The target was a flavodoxin-like domain-containing protein from Pseudomonadota.

Target sequence: MTSIAIFVGTESGNAQMVAEALNDELSRLEHDVEIIEDFDDGLEVLDGHEAIIISCSTHGLGELPDNIIPLHDAMKEDTPDLSAVKYGVIALGDQTYSDTFCQAGKDMDAVFTACGAKRVGVRLEVDACTQPLPDEEAIDWVKEWLDLL

Starting binder sequence: QLPSFRSQYSRYFGRVGEDDFERYYDAVRRLAKAQKRGASKEELEAAIAEHKAAIKILREKYGISF

Co-folded model of the target and the binder:
């Protein structure tokens, strides 16, 4: 049993659906799960989490979703010590915008690593154009991620 | 599984118009089925093209993130 926080970067759409699918699967496997979508308080959301999954969409020009910007910017500015944290990244993108494919998830990955957190496994990158079932991709990924955790 | 799939998707897509959501839902099913059965390159490209068109409508008209 592991306590897992899922940080969701989006207001609506696939990153939320992915987070709920993971919540259902992880809870079925007897893990405690908390979905977090509000980051207005900045770094406080990081307190008390040993395992974090980031589910993050990428907006048009490679931009972070608005809701997660406060967390990203606070982490980049303050670089809190996350050396006790293990994390995974599910980055959503759209190959129509190939230059910035999954850029928001890459940015979140970079800032967690810069704070000393350890990424477990590979960053999952899901293309909206060719992978219509991101929840199935995420469920397959999380089973591997749990084994590596 | 199909009724559960539709219910899950509609919950996260807000106030998308019924016709626009139906087109997207059908495109998802078409592409997923074609991939699972190993459809021809031509069939996969057509399914991808329709899926991209449906996504574009939801993104531009309703602001949905993918």
């Amino acid at each position: 049993m592991t306590s897992i926080a899922i940080f969701v970067g989006t207001e609506s759409g696939n990153a939320q659906m992915v987070a709920e699918a993971l919540n259902d699967e992880l809870s079925r496997l007897e893990h405690d799960v908390e979905i977090i979508e509000d980051f207005d308080d900045g770094l406080e959301v990081l307190d008390g989490h040993e395992a974090i999954i980031i589910s993050c969409s990428t907006h048009g020009l490679g931009e972070l979703p608005d809701n997660i910007i406060p967390l990203h910017d606070a982490m980049k500015e303050d670089t809190p010590d996350l050396s006790a944290v293990k994390y995974g990244v599910i980055a959503l993108g759209d190959q129509t915008y190939s230059d910035t494919f999954c850029q928001a998830g890459k940015d979140m990955d970079a800032v967690f690593t810069a704070c000393g957190a350890k990424r477990v496994g590979v960053r999952l990158e899901v293309d909206a154009c060719t992978q219509p079932l991101p929840d199935e991709e995420a469920i397959d990924w999380v089973k591997e991620w749990l084994d590596l955790l | 599984q199909l009724p559960s799939f539709r219910s899950q998707y509609s919950r996260y897509f807000g106030r998308v118009g019924e016709d626009d959501f139906e087109r997207y839902y059908d495109a998802v099913r078409r592409l997923a089925k074609a991939q699972k059965r190993g459809a021809s390159k031509e069939e996969l490209e057509a399914a991808i093209a329709e899926h991209k068109a449906a996504i574009k409508i939801l993104r531009e008209k309703y602001g949905i993130s993918f």

Every structure and every outcome described here was computed; none was measured in an assay.

## p.Gly14Pro

Versus the baseline, at this point the starting design, p.Gly14Pro was predicted to bind better. Residue 14 of the binder lay in the loop after the first helix, where glycine made no steady contact with the target. Proline packed against the target's Ser12, and the binder's Ser65 gained a hydrogen bond to the target's Ser57. Proline's larger, nonpolar side chain probably gave the loop something to press on Ser12. The swap was carried forward into the baseline.

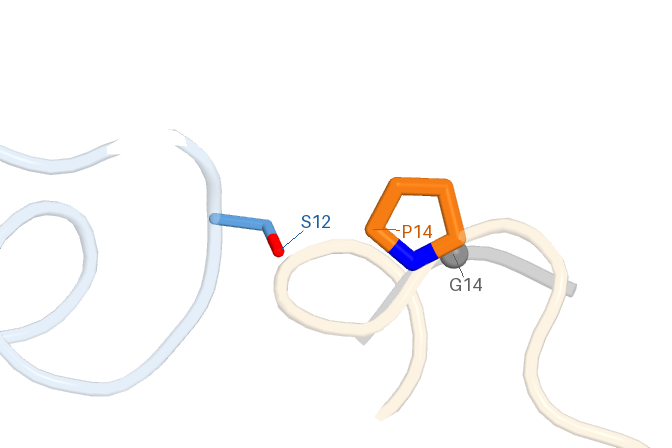
Close-up of p.Gly14Pro beside the target's Ser12, with the old side chain in gray, the new one in orange and the target residue in blue. In every panel, a dashed line is a polar contact in that particular model; the discussion ignores those that don't recur across predictions.

## p.Arg59Leu

The complex formed by the target and the mutant bearing p.Arg59Leu was likely looser than with the baseline. Arg59, on the binder's third helix, had formed a salt bridge with the target's Asp94 and packed on its Tyr97. Leu59 kept only a slight touch on Tyr97, and the hydrogen bond from the binder's Ser65 to the target's Ser57 disappeared as well. An uncharged leucine cannot pair with a negative aspartate, which probably explains much of the loss. The baseline kept Arg59.

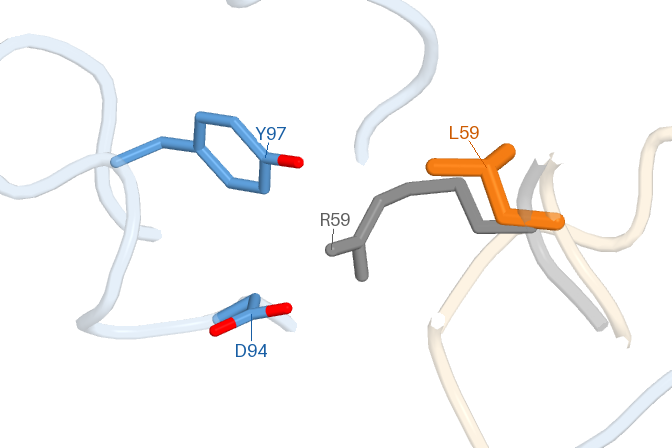
Close-up of p.Arg59Leu with the target's Asp94 and Tyr97.

## p.Phe13Asn/p.Ile64Thr

With p.Phe13Asn/p.Ile64Thr made, binding of this binder to the target would probably be badly compromised. Both residues sat in binder loops. Phe13 had packed on the target's Gly13, while Ile64 had only grazed the target's Ser12 and Gly13. The model could not place the mutant reliably, so no new contacts could be read. Both swaps replaced a hydrophobic side chain with a polar one, which may have weakened this patch, but the two effects could not be separated. Neither swap was kept.

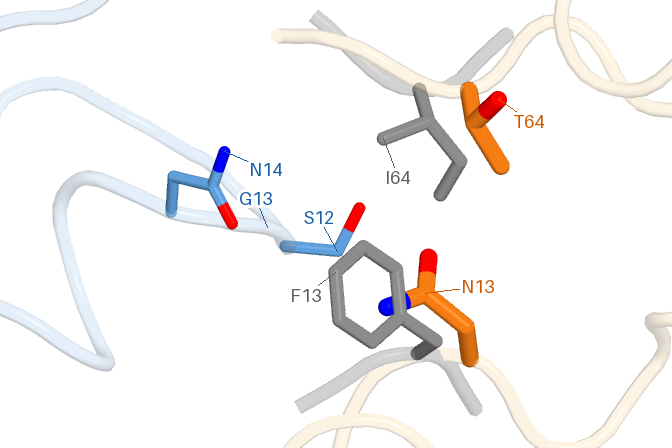
Close-up of p.Phe13Asn/p.Ile64Thr with the target's Ser12, Gly13 and Asn14.

## p.Ile55Gln/p.Arg59Asn

When it came to p.Ile55Gln/p.Arg59Asn, predicted binding to the target got worse. Both positions lay on the third helix. Ile55 had packed on the target's Ala128; Gln55 instead formed a side-chain hydrogen bond to that residue's backbone. Asn59 held no steady contact, so the salt bridge with Asp94 was gone.

Elsewhere, the binder's Arg11 gained a salt bridge with the target's Asp24, His51 a hydrogen bond to the backbone of Cys129, and Lys52 one to Thr96. Against that, the binder's Tyr12 lost its backbone hydrogen bond with Gly13 and its packing on Gln16, and Lys36 lost its salt bridge with Glu136. The missing positive charge at position 59 was a likely contributor, as it was with leucine there, though the paired swap did not isolate it. The baseline stayed unchanged.

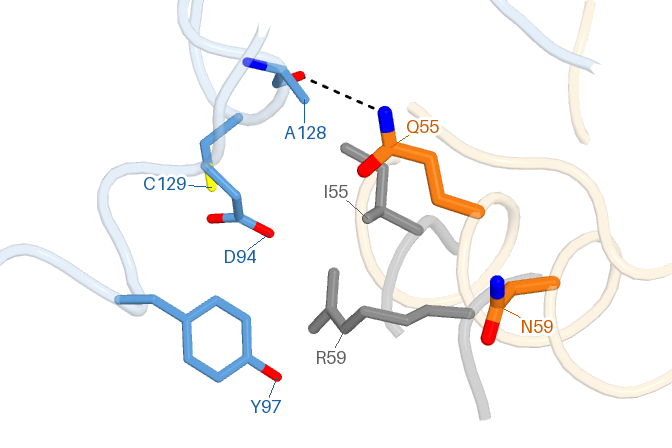
Close-up of p.Ile55Gln/p.Arg59Asn with the target's Asp94, Tyr97, Ala128 and Cys129.

## p.Lys52Trp/p.Phe66Gln

By the model's reckoning, the p.Lys52Trp/p.Phe66Gln mutant was a far weaker binder than the baseline. Lys52, on the third helix, had packed on the target's Cys129. Phe66, the binder's last residue, had packed on Ala128 and shared a backbone-to-backbone hydrogen bond with Gly93. The mutant's position on the target was too uncertain to show what replaced these contacts. Glutamine is more polar than phenylalanine and may have suited Ala128 less, but the bulky tryptophan could equally have been at fault. Both swaps were dropped.

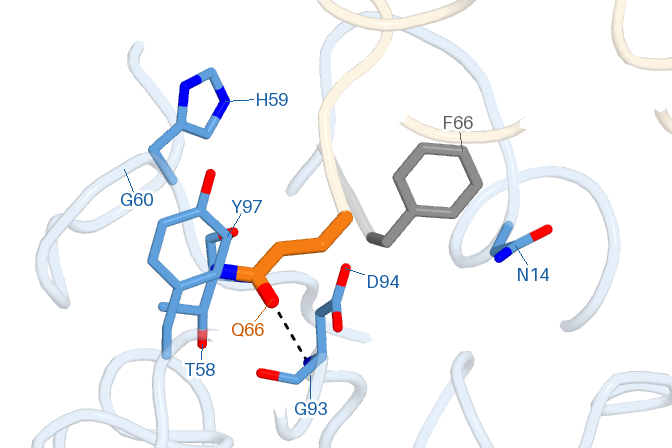
Close-up of p.Phe66Gln with the target's Asn14, Thr58, His59, Gly60, Gly93, Asp94 and Tyr97.

## p.His51Leu/p.Arg59Lys

Versus the baseline, p.His51Leu/p.Arg59Lys was predicted to bind better. On the third helix, His51 had hydrogen-bonded to the backbone of the target's Ala128 and packed on Cys129 and Pro132; Leu51 kept only the packing on Cys129. Lys59 preserved the salt bridge with Asp94, packed on Asp94 and Tyr97, and added a hydrogen bond to Thr96.

Further contacts appeared between the binder's Ile48 and the target's Thr130, between Ile55 and Cys129, and between the backbones of Phe66 and Thr58. Lysine retains arginine's positive charge, which probably helped position 59 tolerate the change. The gain belonged to the pair, and both swaps entered the baseline.

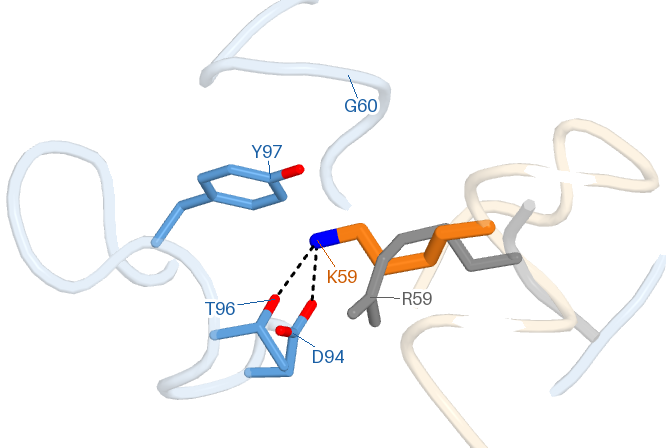
Close-up of p.Arg59Lys with the target's Gly60, Asp94, Thr96 and Tyr97.

## p.Gln35Ser/p.Glu60Phe

The complex formed by the target and the mutant bearing p.Gln35Ser/p.Glu60Phe was likely much looser than with the baseline. Gln35, on the second helix, had used its side chain to hydrogen-bond to the backbone of the target's Thr130. Glu60, on the third, had made only a faint contact with Tyr97. No trustworthy placement emerged for the mutant. Serine is shorter than glutamine and may not have reached Thr130, although the large phenylalanine at position 60 could not be ruled out as the cause. The baseline retained Gln35 and Glu60.

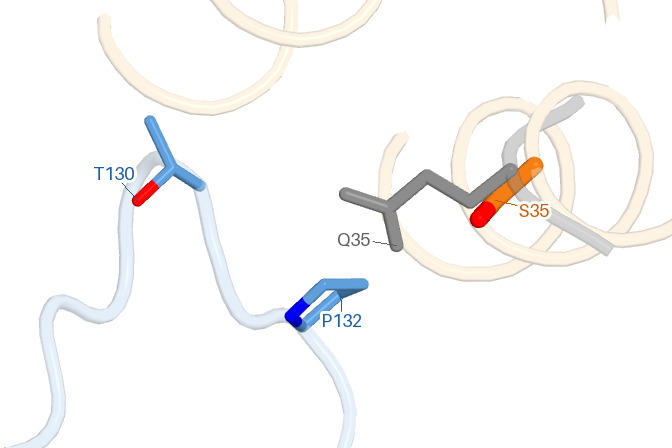
Close-up of p.Gln35Ser, with the mutant laid onto the earlier design's pose, beside the target's Thr130 and Pro132.

## p.Ile48Arg/p.Ser65Tyr

With p.Ile48Arg/p.Ser65Tyr made, binding of this binder to the target would probably be compromised. Ile48, on the third helix, had packed on the target's Thr130; Arg48 touched Cys129 and Thr130 only lightly. In the loop near the binder's end, Ser65 had hydrogen-bonded to Thr10 and packed on His59. Tyr65 kept the packing but not the hydrogen bond. Arginine's charge found no partner among the contacts at position 48, a possible reason for the decline, but the swaps were not tested apart. Neither was carried forward.

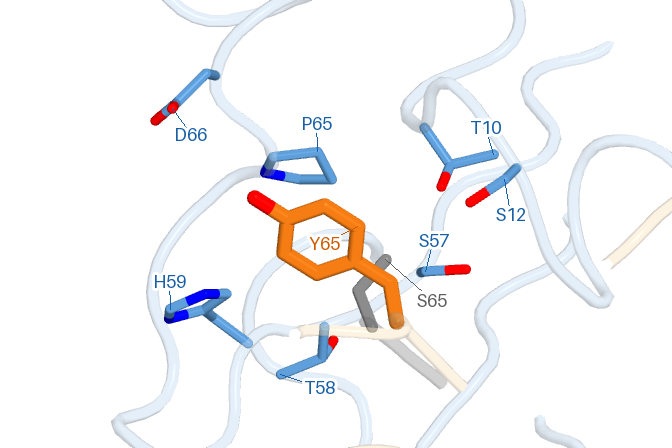
Close-up of p.Ser65Tyr with the target's Thr10, Ser12, Ser57, Thr58, His59, Pro65 and Asp66.

## p.Lys59Pro

When it came to p.Lys59Pro, predicted binding to the target got much worse. Lys59 had paired with the target's Asp94 in a salt bridge, packed on Asp94 and Tyr97, and hydrogen-bonded to Thr96. With proline at this helical position, the model no longer gave a dependable arrangement of the two proteins. Proline carries no side-chain charge to answer Asp94, a shortcoming it shared with leucine and asparagine here. Lys59 remained in the baseline.

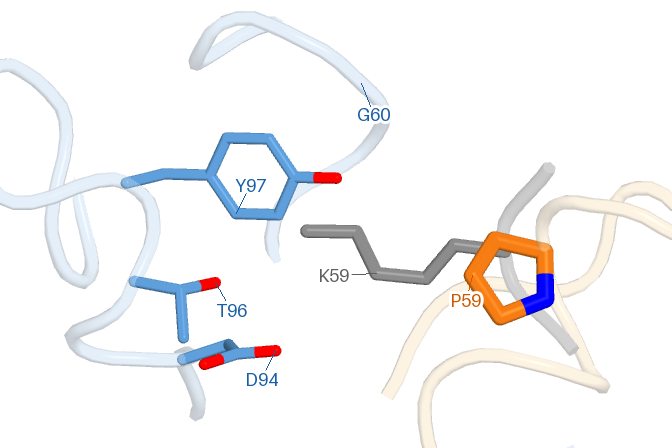
Close-up of p.Lys59Pro with the target's Gly60, Asp94, Thr96 and Tyr97.

## p.Leu31Tyr

By the model's reckoning, the p.Leu31Tyr mutant was a far weaker binder than the baseline. Leu31, on the second helix, had packed on the target's Thr130 and Pro132. The mutant's pose was too unsure for any contact of Tyr31 to be trusted. Since this swap was made alone, the predicted loss could be assigned to it. Tyrosine is larger than leucine and probably did not fit the space beside Thr130 and Pro132. The baseline kept Leu31.

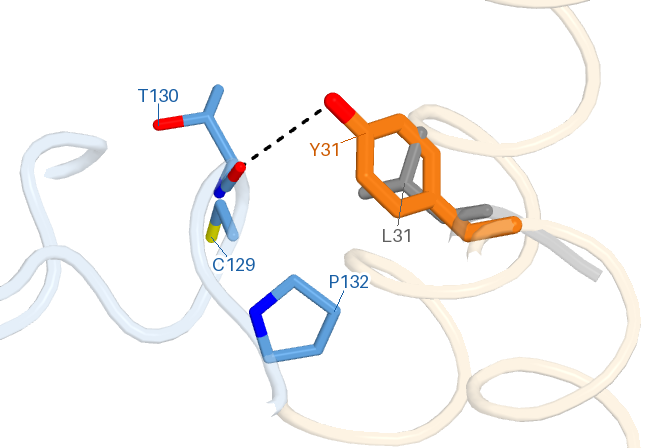
Close-up of p.Leu31Tyr with the target's Cys129, Thr130 and Pro132.

## p.Leu51Asn

Versus the baseline, p.Leu51Asn was predicted to bind better. Leu51, on the third helix, had only packed on the target's Cys129. The side chain of Asn51 hydrogen-bonded to the backbone of both Ala128 and Cys129. A polar side chain can satisfy exposed backbone groups in a way leucine cannot, which probably accounted for the gain. Asn51 joined the baseline.

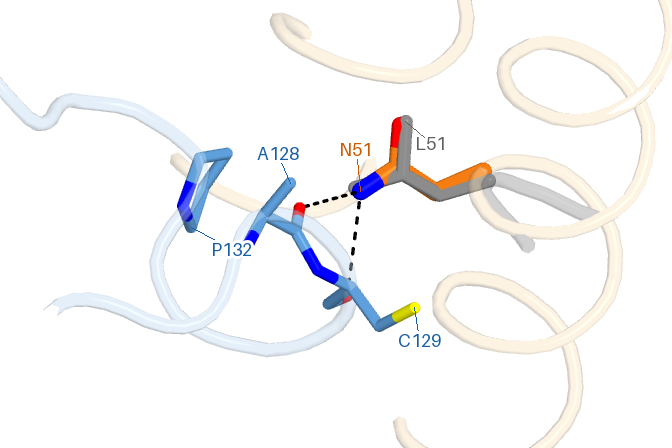
Close-up of p.Leu51Asn with the target's Ala128, Cys129 and Pro132.

## p.Tyr12Gln/p.Ala32Met

The complex formed by the target and the mutant bearing p.Tyr12Gln/p.Ala32Met was likely much looser than with the baseline. Tyr12, on the first helix, had packed on the target's Gly13, Gln16, Met17 and Glu20, with a hydrogen bond to Glu20 and a backbone one with Gly13. Gln12 brushed only lightly against Ser12, Gly13, Gln16 and Glu20. On the second helix, Met32 still packed on Leu133, as Ala32 had.

The binder's Ile55 and Lys59 gained packing around Asp94 and Thr96, but Tyr24 lost its hydrogen bond to Asn14, and Ser65 lost its contacts with Ser57 and His59. Glutamine lacks tyrosine's broad aromatic ring, a likely reason for the thinner contact, though methionine's share remained unknown. Both swaps were discarded.

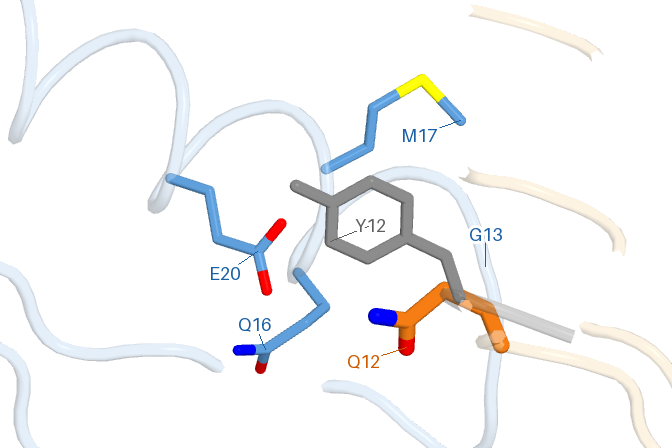
Close-up of p.Tyr12Gln with the target's Gly13, Gln16, Met17 and Glu20.

## p.Tyr9Leu/p.Ser65Thr

With p.Tyr9Leu/p.Ser65Thr made, binding of this binder to the target would probably be compromised. Tyr9, on the first helix, had hydrogen-bonded to the target's Asn14 and packed on Met17; Leu9 merely skimmed Met17. Thr65 still packed on His59 but lost serine's hydrogen bonds to Thr10 and Ser57.

The binder's Lys59 gained a hydrogen bond to Thr96, while Tyr24 lost its bond to Asn14 and Phe66 its backbone bond with Thr58. Leucine has no polar group with which to replace tyrosine's link to Asn14, which may have contributed. The swaps were not separated, and the baseline stood.

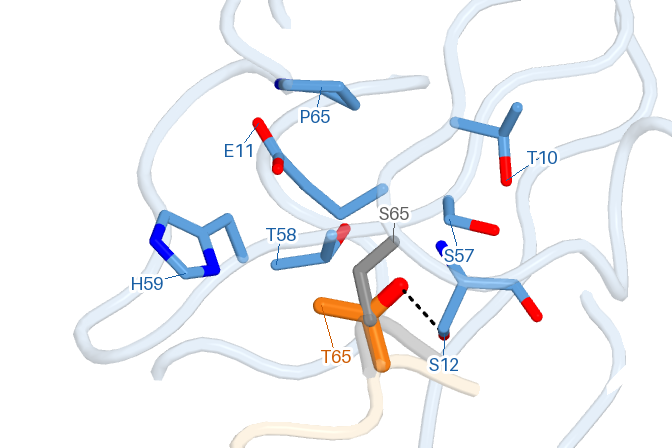
Close-up of p.Ser65Thr with the target's Thr10, Glu11, Ser12, Ser57, Thr58, His59 and Pro65.

## p.Ser10Lys

When it came to p.Ser10Lys, predicted binding to the target stayed about where it was. Ser10, on the first helix, had no steady contact with the target, and neither did Lys10. The added positive charge apparently lay too far from the target to matter. The swap was not carried forward, so the baseline kept Ser10.

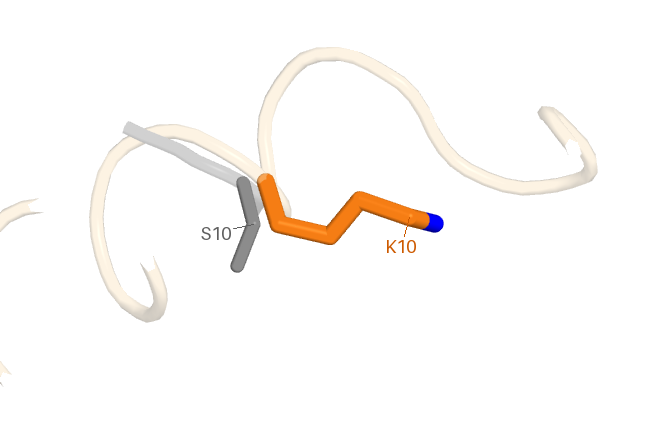
Close-up of p.Ser10Lys, where no target residue is close enough to be drawn.

## p.Arg11Leu/p.Lys52Arg

By the model's reckoning, the p.Arg11Leu/p.Lys52Arg mutant was a stronger binder than the baseline. Arg11, on the first helix, had barely met the target's Glu20, and Leu11 made no steady contact. On the third helix, Lys52 had packed on Cys129; Arg52 kept that contact, packed on Thr96 as well and hydrogen-bonded to it. The binder's Tyr12 lost its hydrogen bond to Glu20. Arginine's larger side chain probably helped it engage both residues, but the gain could not be credited to either swap alone. Both entered the baseline.

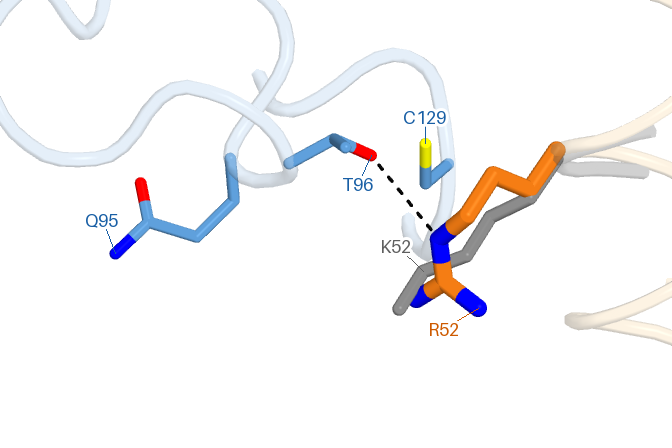
Close-up of p.Lys52Arg with the target's Gln95, Thr96 and Cys129.

## p.Asn51Asp

Versus the baseline, p.Asn51Asp was predicted to bind far worse. Asn51 had hydrogen-bonded through its side chain to the backbone of the target's Ala128 and Cys129. For the aspartate mutant, the model offered no reliable pose. The two side chains are close in size, so the added negative charge was the probable cause; histidine, leucine and asparagine, all accepted here earlier, do not carry one. Asn51 stayed.

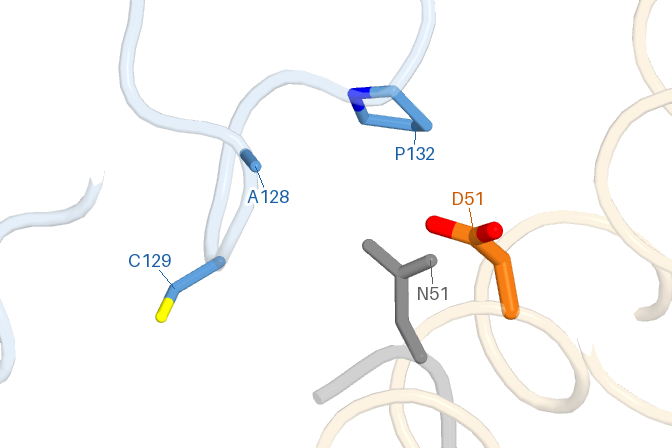
Close-up of p.Asn51Asp with the target's Ala128, Cys129 and Pro132.

## The final design

The overall best was therefore the baseline holding p.Arg11Leu/p.Gly14Pro/p.His51Asn/p.Lys52Arg/p.Arg59Lys relative to the start. It was predicted to bind far better than the starting design.

Final binder sequence: QLPSFRSQYSLYFPRVGEDDFERYYDAVRRLAKAQKRGASKEELEAAIAENRAAIKILKEKYGISF

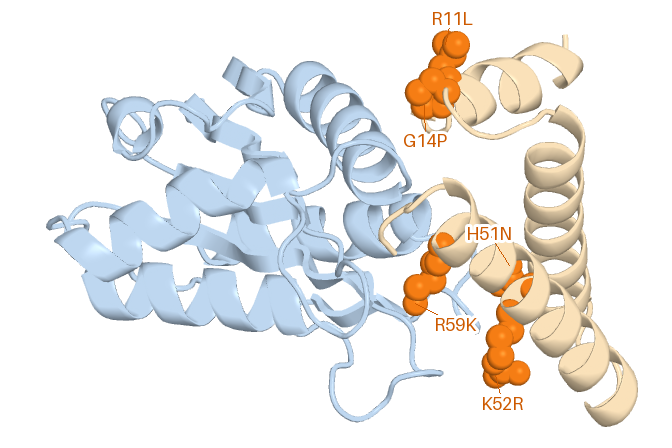
The whole final complex, with the target in pale blue, the binder in pale orange and the side chains that differ from the start as orange spheres.

## What this target wants from a binder

The predictions favored a positive charge at binder position 59, facing the target's Asp94. Arginine and lysine both served, whereas leucine and proline each lowered predicted binding alone, and asparagine did so in a pair.

At position 51, they favored a neutral, polar side chain able to hydrogen-bond to the backbone of Ala128 and Cys129. Asparagine improved on leucine, and aspartate was strongly disfavored. Position 31 called for leucine against Thr130 and Pro132, with tyrosine best avoided. Proline at position 14 was favored over glycine, beside Ser12.

Other lessons were less certain because swaps came in pairs. Tyrosines at positions 9 and 12 appeared worth keeping against Asn14, Met17 and neighboring residues, as did Phe13 near Gly13, Gln35 at the backbone of Thr130, Ile48 beside Thr130, Ser65 near His59 and Phe66 against Ala128. Arginine at position 52 looked promising for reaching Thr96 and Cys129, but it was only tested together with Leu11. Position 10 made no steady contact, and a change there was predicted to matter little.